# Designing a minibinder for a bacterial CMP/dCMP-type deaminase domain-containing protein

Target sequence: MKIRKKKLRPDWDEYFIGIAKAVASRATCLRRKYGAVITKNNIIVSTGYNGAPAGMRDCLEVGRCTRKELQIPHGERYELCHSVHAEANAIIRASVDELWGATMYIAGSDNDKGECLSEPCMMCKRMILNSRIAKVVYSDGKNGFAVIDPKKWLRKRV

Starting binder: SDERDRGLPGAERERRRQERELKYWLFLLARRLFEFEANPDEDEEEFRRFMERQFREIGRRYSLEMIRRVLQIFAELREFLKALQ

This is the structural model for those sequences.
Amino acid sequence: MKIRKKKLRPDWDEYFIGIAKAVASRATCLRRKYGAVITKNNIIVSTGYNGAPAGMRDCLEVGRCTRKELQIPHGERYELCHSVHAEANAIIRASVDELWGATMYIAGSDNDKGECLSEPCMMCKRMILNSRIAKVVYSDGKNGFAVIDPKKWLRKRV
Amino acid sequence: SDERDRGLPGAERERRRQERELKYWLFLLARRLFEFEANPDEDEEEFRRFMERQFREIGRRYSLEMIRRVLQIFAELREFLKALQ
Repeated sequence: MKIRKKKLRPDWDEYFIGIAKAVASRATCLRRKYGAVITKNNIIVSTGYNGAPAGMRDCLEVGRCTRKELQIPHGERYELCHSVHAEANAIIRASVDELWGATMYIAGSDNDKGECLSEPCMMCKRMILNSRIAKVVYSDGKNGFAVIDPKKWLRKRV
Repeated sequence: SDERDRGLPGAERERRRQERELKYWLFLLARRLFEFEANPDEDEEEFRRFMERQFREIGRRYSLEMIRRVLQIFAELREFLKALQ
């Protein structure tokens, strides 16, 4: 009889999702905090969290969030929040050559509800595809994660 | 300078700084294009003039090689730029 050994340490995907959660703790958005980690050959090449662009005040510094004050549901009217998404910040910080064939990990939490679904928005999906990132792993909001090949985002147009 | 560049030769450090700077500028323009495409009431002529001014200044500050490399990430913006000509 063969007994499967208990896992002594996380798989790479579980490991880097955990790191993305830690990166998210630096986010400045009053409503949701996201962190992104980009790896190549299991070496971190970039990280990013959502926050105000350079030269603009953070939501924490202003003491309010425009989306929350207007009671706008997440996923609507993103143009009202000046925050740069975690995925975009991570892509911006990496060199172009570091992105090709890389893996991106995304995790987030809602300040009111805890861990949340961290699927990229449409604009970030375009950037991920155009960067030739080969694999995306994002929190599913239920203490697990989804793994996707970004090219599958193109097939949903059929 | 960014802490991530510590230990690089000075010329490579400057190139990486410029690449990040250009990438951020192009990200803002790509976001603006996304917003323009989503809003049918936008003034198309004013938007085209705004974008032309932005790319004129980008062309003054960065090499064509760097601009081409970074625009790969923003293919939709690259296609819009072709339409301006």

All structures and effects on binding described here are computed, not measured.

## Helix 1 and position 73

What does K23S do in the binder's first helix?

Prediction: The candidate ranks far lower. The binder's Lys23 packs against the target's Ile92 and hydrogen-bonds to the backbone of Ile91, Ile92 and Ala94. With serine, which is probably too short to reach them, no reliable binding arrangement emerges.

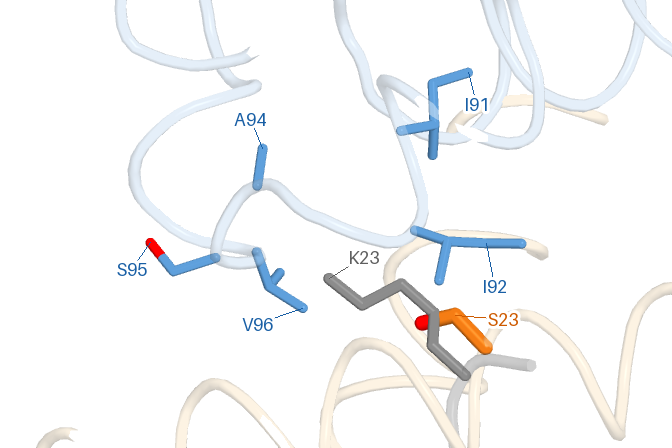
K23S overlaid on the earlier pose near target Ile91, Ile92 and Ala94, with the old side chain gray, the new one orange and target residues blue. The close-ups each come from a single predicted structure, whose polar contacts are dashed; the text goes by what most predictions agree on, which may be fewer bonds.

How does F34D+I73Q, in helices 1 and 3, compare?

Prediction: It is expected to bind much worse. The binder's Asp34 forms a salt bridge with target Arg126, replacing phenylalanine's packing on Met122 and Arg126. Gln73 packs on target Asn130 instead of Ile91, and the binder's Glu37 and Arg69 lose their salt bridges. Reduced hydrophobic contact may be responsible, but neither replacement is tested alone.

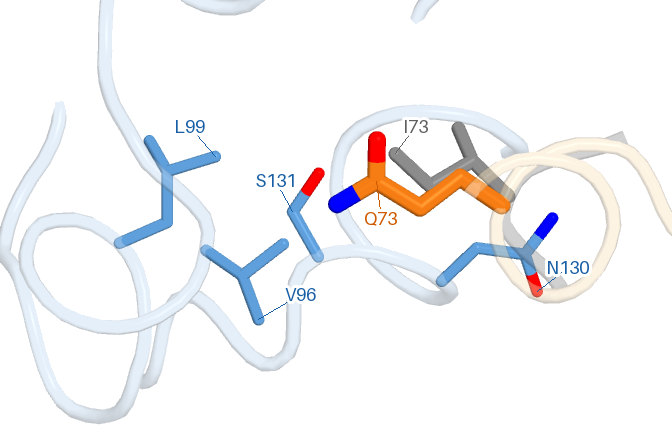
I73Q near target Val96, Asn130 and Ser131, with the old binder overlaid on the new pose.

What about an aromatic ring at position 23, K23Y?

Prediction: It ranks far lower. The model finds no dependable way to seat this binder. A rigid, uncharged ring probably cannot reproduce lysine's hydrogen bonds to the target backbone.

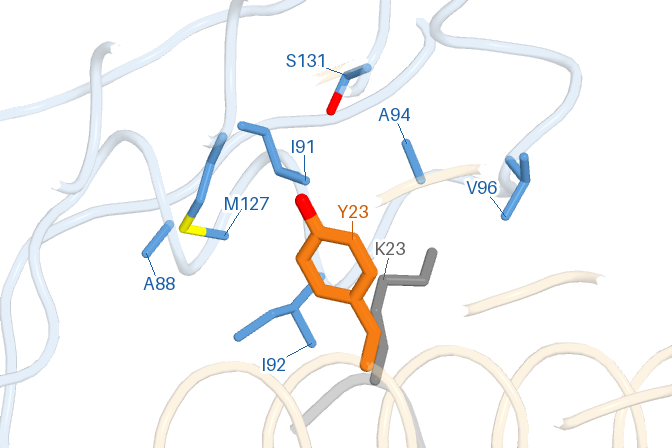
K23Y overlaid on the earlier pose near target Ile91, Ile92 and Ala94.

And an amide, K23N?

Prediction: The modelled complex is strongly destabilized. The binder's Asn23 still touches target Ile92, but the backbone hydrogen bonds disappear. Polarity without lysine's reach and charge seems insufficient.

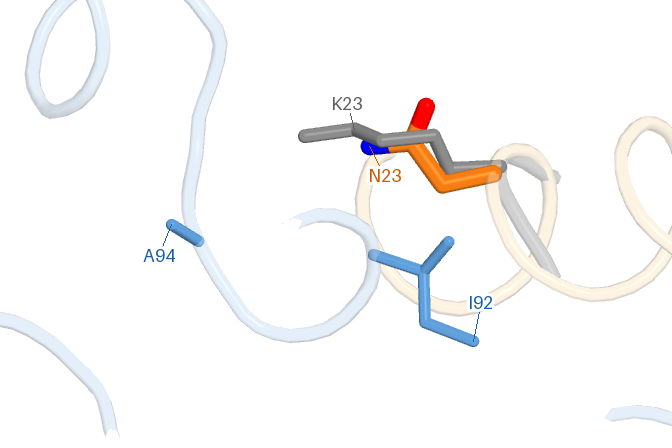
K23N near target Ile92 and Ala94, with the old binder overlaid on the new pose.

What happens with R31Y, further along helix 1?

Prediction: This candidate ranks much lower. Tyrosine packs on target Met123 just as arginine does, so the local contact does not explain the drop. Elsewhere, the binder's Glu19, Arg20 and Lys23 lose contacts with target Val96, Arg93 and Ile91, respectively.

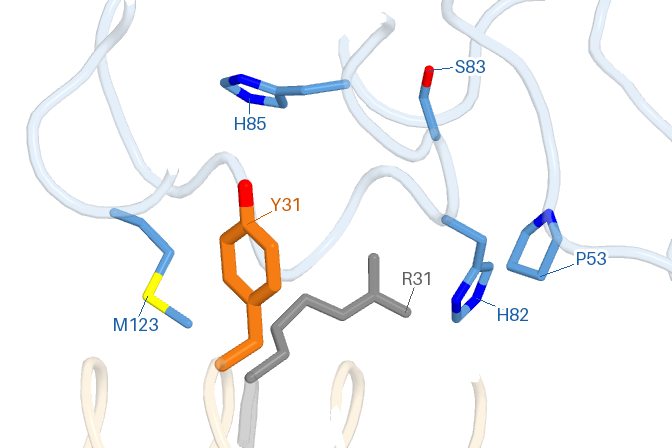
R31Y near target His82, Ser83 and Met123.

## Helices 3 and 4, with position 30

How does R69H fare in helix 3?

Prediction: It is expected to bind worse. The binder gives up Arg69's salt bridge with target Asp97 for histidine packing on Val96. The shorter, mostly neutral side chain leaves Asp97 unpaired, which may account for the loss.

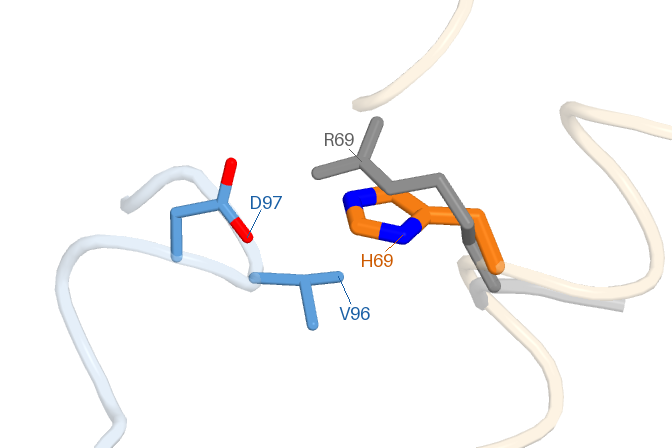
R69H near target Val96 and Asp97.

What is the effect of shortening an acid in helix 4, E76D?

Prediction: The candidate ranks lower. The binder's Glu76 packs on target Arg126 and hydrogen-bonds to Asn130. Aspartate instead forms salt bridges with Arg126 and Arg157, while the binder's Glu37 loses its bridge to Arg126. The new charge pairs apparently do not repay these losses.

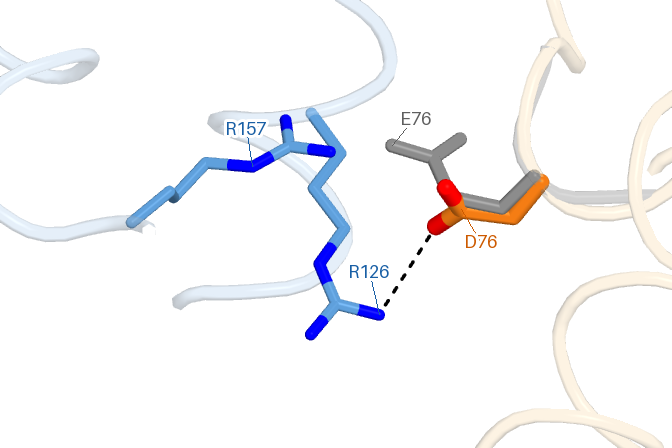
E76D near target Arg126 and Arg157, with the old binder overlaid on the new pose.

What comes of A30F+A75P, in helices 1 and 4?

Prediction: The pair is computed to stabilize the complex and becomes the working design. The binder's Ala30 only grazes target Met123, whereas Phe30 lies against Met123, Arg126 and Met127. Pro75 turns a marginal contact with target Asn130 into packing, although the binder's Ile73 loses its backbone hydrogen bond there. Both replacements plausibly fill spare room, and their contributions cannot be separated.

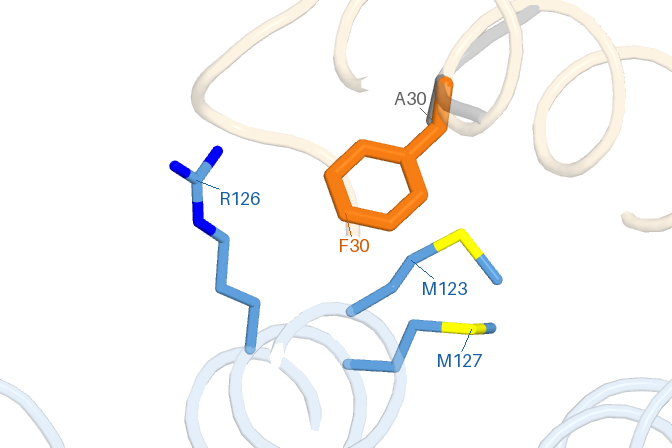
A30F near target Met123, Arg126 and Met127, with the old binder overlaid on the new pose.

## Positions 23 and 27

How does K23R, which keeps the positive charge, compare?

Prediction: It ranks below the working design. The binder's Arg23 retains packing on target Ile92 and hydrogen bonds to the Ile92 and Ala94 backbone, but misses Ile91. The binder's Glu19 and Arg20 also lose contacts. Lysine's compact charged tip seems to suit this site better than arginine's broad one.

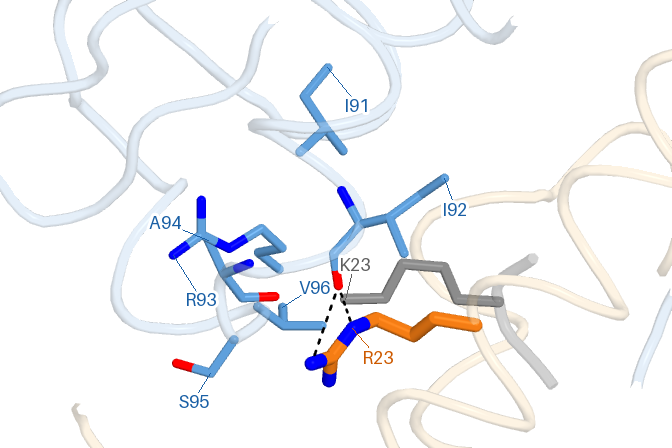
K23R near target Ile91, Ile92 and Ala94.

What follows from F27L, in the middle of helix 1?

Prediction: Modelled binding is much worse. The binder's Phe27 spans a hydrophobic patch formed by target Val84, Ala88, Ile92, Met123 and Met127. Leucine loses Met123 and the binder shifts, suggesting that the patch needs a ring's breadth.

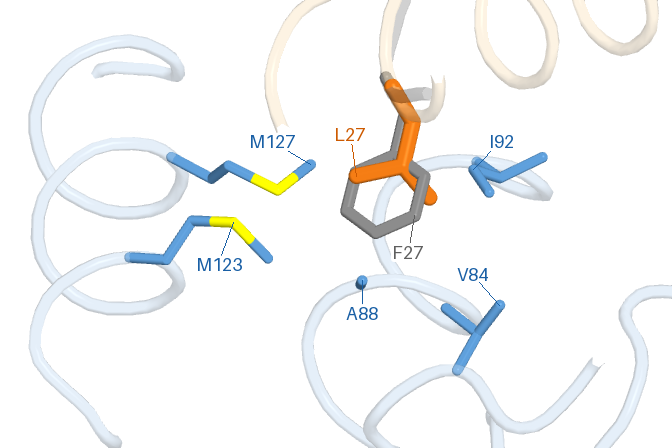
F27L near target Val84, Ala88, Ile92, Met123 and Met127.

## Helix 3 and position 31

What does R69Y do?

Prediction: It ranks higher and is carried forward. In the design with Phe30 and Pro75, the binder's Arg69 merely brushes target Val96. Tyrosine packs on Val96 and Asp97 and hydrogen-bonds to both the side chain and backbone of Asp97. The binder's Gln72 and Ile73 also settle against Val96, and Ile73 regains its bond to Asn130. A ring with a polar tip appears well matched to this mixed surface.

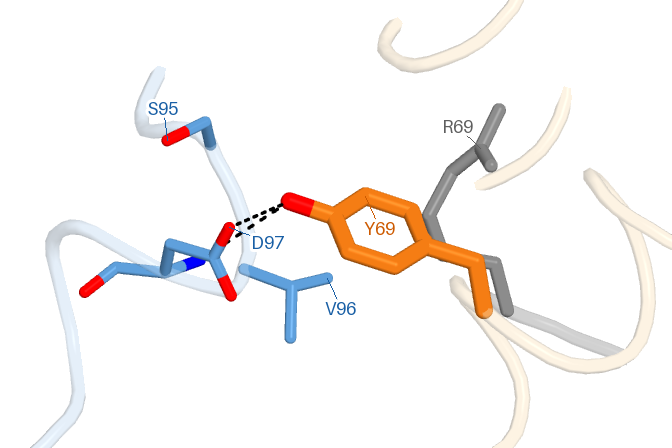
R69Y near target Ser95, Val96 and Asp97.

How does R31Q+Y69K change things?

Prediction: The complex is expected to be far less stable. The binder's Gln31 keeps the contact with target Met123. Lys69 touches target Val96 and forms a salt bridge with Asp97, but tyrosine's hydrogen bonds go, as does the binder's packing on Val96 through Gln72 and Ile73. Either replacement could be responsible.

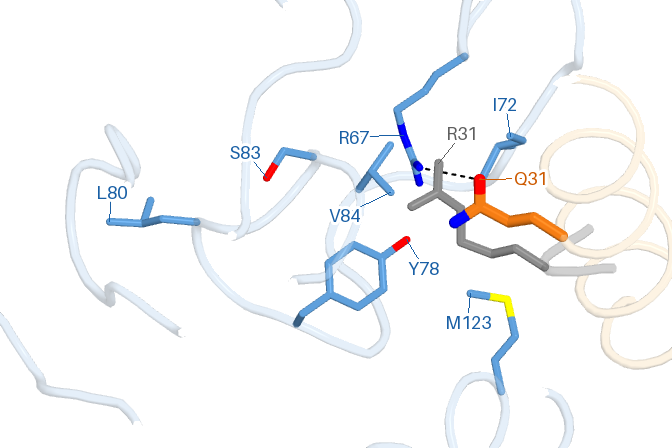
R31Q near target Leu80, Ser83 and Met123.

What about trimming a side chain in helix 3, I73V?

Prediction: The ranking is essentially unchanged, and Ile73 stays. The binder's Val73 keeps the packing on target Val96 and the backbone hydrogen bond to Asn130. Isoleucine's additional packing on Asn130 and Ser131 seems dispensable.

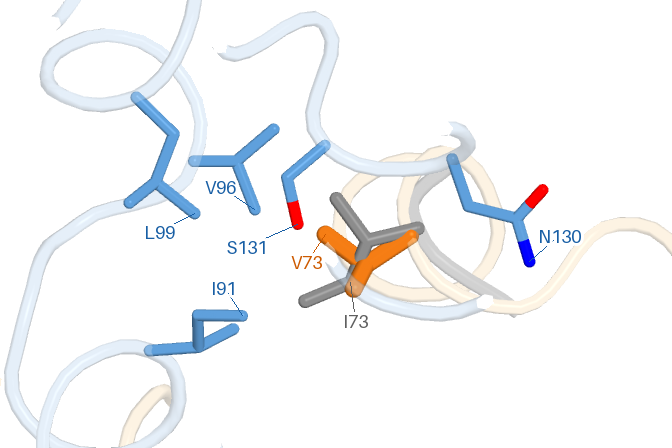
I73V near target Val96, Asn130 and Ser131.

How does R31F fare?

Prediction: It ranks far lower. The binder's Phe31 keeps target Met123 and adds Leu80, yet the binder's Arg4 and Ile73 lose hydrogen bonds elsewhere. As with tyrosine, the local contacts leave the drop unexplained. Arginine's charge or flexibility may matter here.

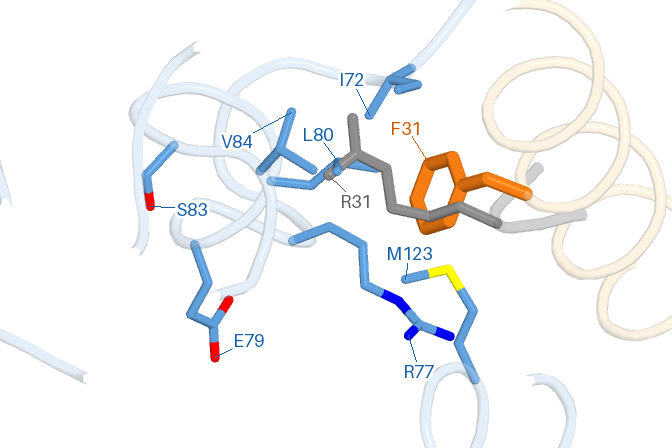
R31F near target Glu79, Leu80 and Met123.

## Helix 2

What is the effect of R61V?

Prediction: Expected binding is about the same, and the working design keeps Arg61. Neither arginine nor valine makes lasting contact with the target, which probably explains the indifference.

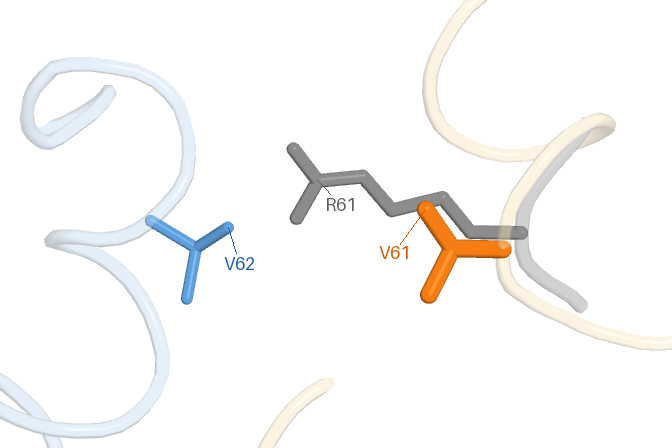
R61V with target Val62.

## The face of helix 1 and position 76

What happens with Y24L+E76P?

Prediction: This candidate ranks lower. The binder's Leu24 packs on target Pro53 and Ile92, as tyrosine does. Pro76 only skims target Arg126 and Asn130, giving up glutamate's packing, salt bridge and hydrogen bond. The binder's Phe30 and Ile73 lose contacts too. Position 76 is the likelier cause, though it is not isolated.

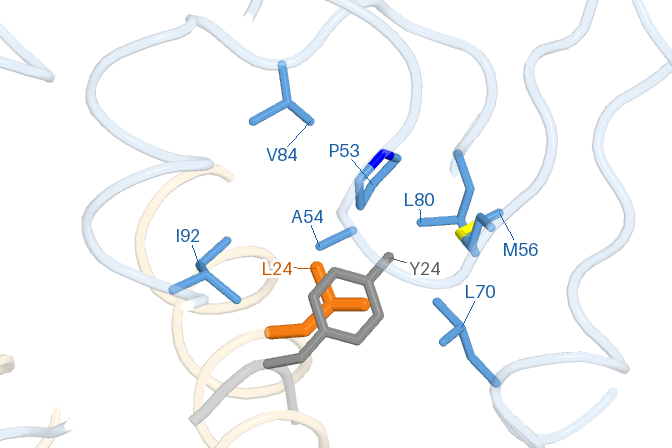
Y24L near target Pro53, Val84 and Ile92.

How does R31S+F34Y compare?

Prediction: It is computed to destabilize the complex. The binder's Ser31 still touches target Met123, while Tyr34 keeps Met123 and Arg126 but loses Met122. The binder's Glu76 also loses its salt bridge with Arg126. Removing arginine, adding a hydroxyl beside methionines, or both could explain the result.

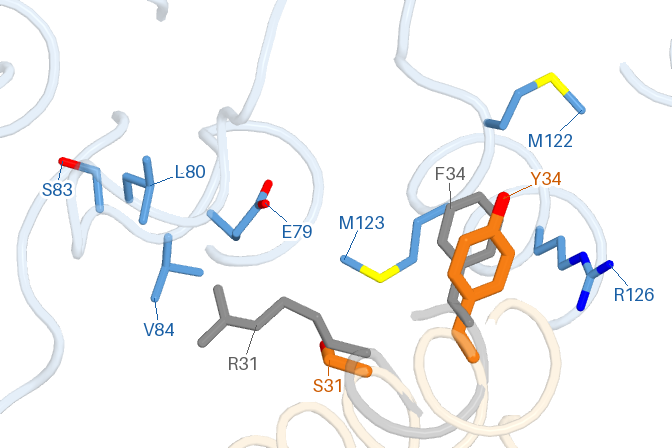
R31S+F34Y near target Met122, Met123 and Arg126.

What does Y24L+F27Y do?

Prediction: It ranks level with the working design and is not adopted. The binder's Leu24 preserves packing on target Pro53 and Ile92, and Tyr27 covers the same patch as phenylalanine. This supports the idea that position 27 needs a ring, while position 24 can manage without one.

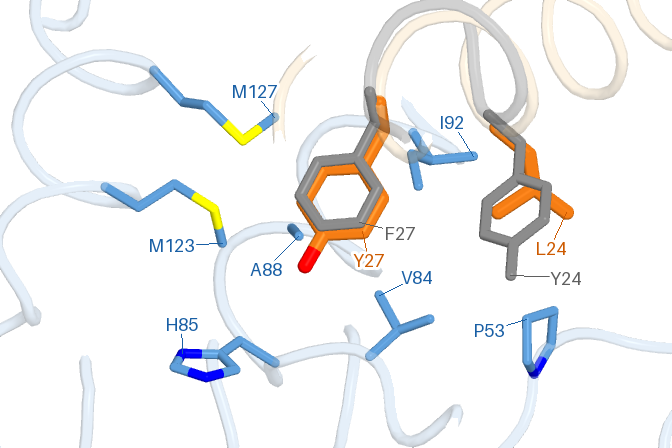
Y24L+F27Y near target Pro53, Ala88, Ile92 and Met127.

## The whole interface

The best design carries A30F+R69Y+A75P. It ranks far above the starting binder, and its interface is predicted with confidence.

Final sequence: SDERDRGLPGAERERRRQERELKYWLFLLFRRLFEFEANPDEDEEEFRRFMERQFREIGRRYSLEMIRYVLQIFPELREFLKALQ

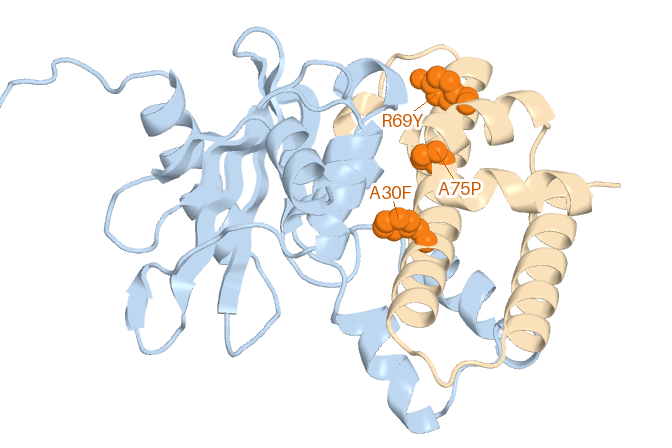
The final complex, with the target pale blue, the binder pale orange and the replaced side chains as orange spheres.

The predictions favor a binder whose first helix lays aromatic rings across the target's hydrophobic surface. Binder position 27 takes phenylalanine, or tyrosine alongside Leu24, against target Val84, Ala88, Ile92, Met123 and Met127. Binder Phe30 and Phe34 extend the packing over target Met122, Met123 and Arg126, although the evidence for each comes from paired replacements.

Around this core, the predictions favor binder Lys23 for the target backbone at Ile91, Ile92 and Ala94, and binder Arg31 beside target Met123. Binder Tyr69 suits target Val96 and Asp97, while binder Glu76 and Pro75 meet the target's Arg126 and Asn130 region. Binder position 73 accepts isoleucine or valine, and position 61 appears to matter little.

The changes to avoid are replacing binder Lys23, putting a ring at 31, shrinking 27 to leucine, using histidine at 69 and shortening Glu76. A new salt bridge does not by itself improve predicted binding, especially when packing or hydrogen bonds are lost in exchange.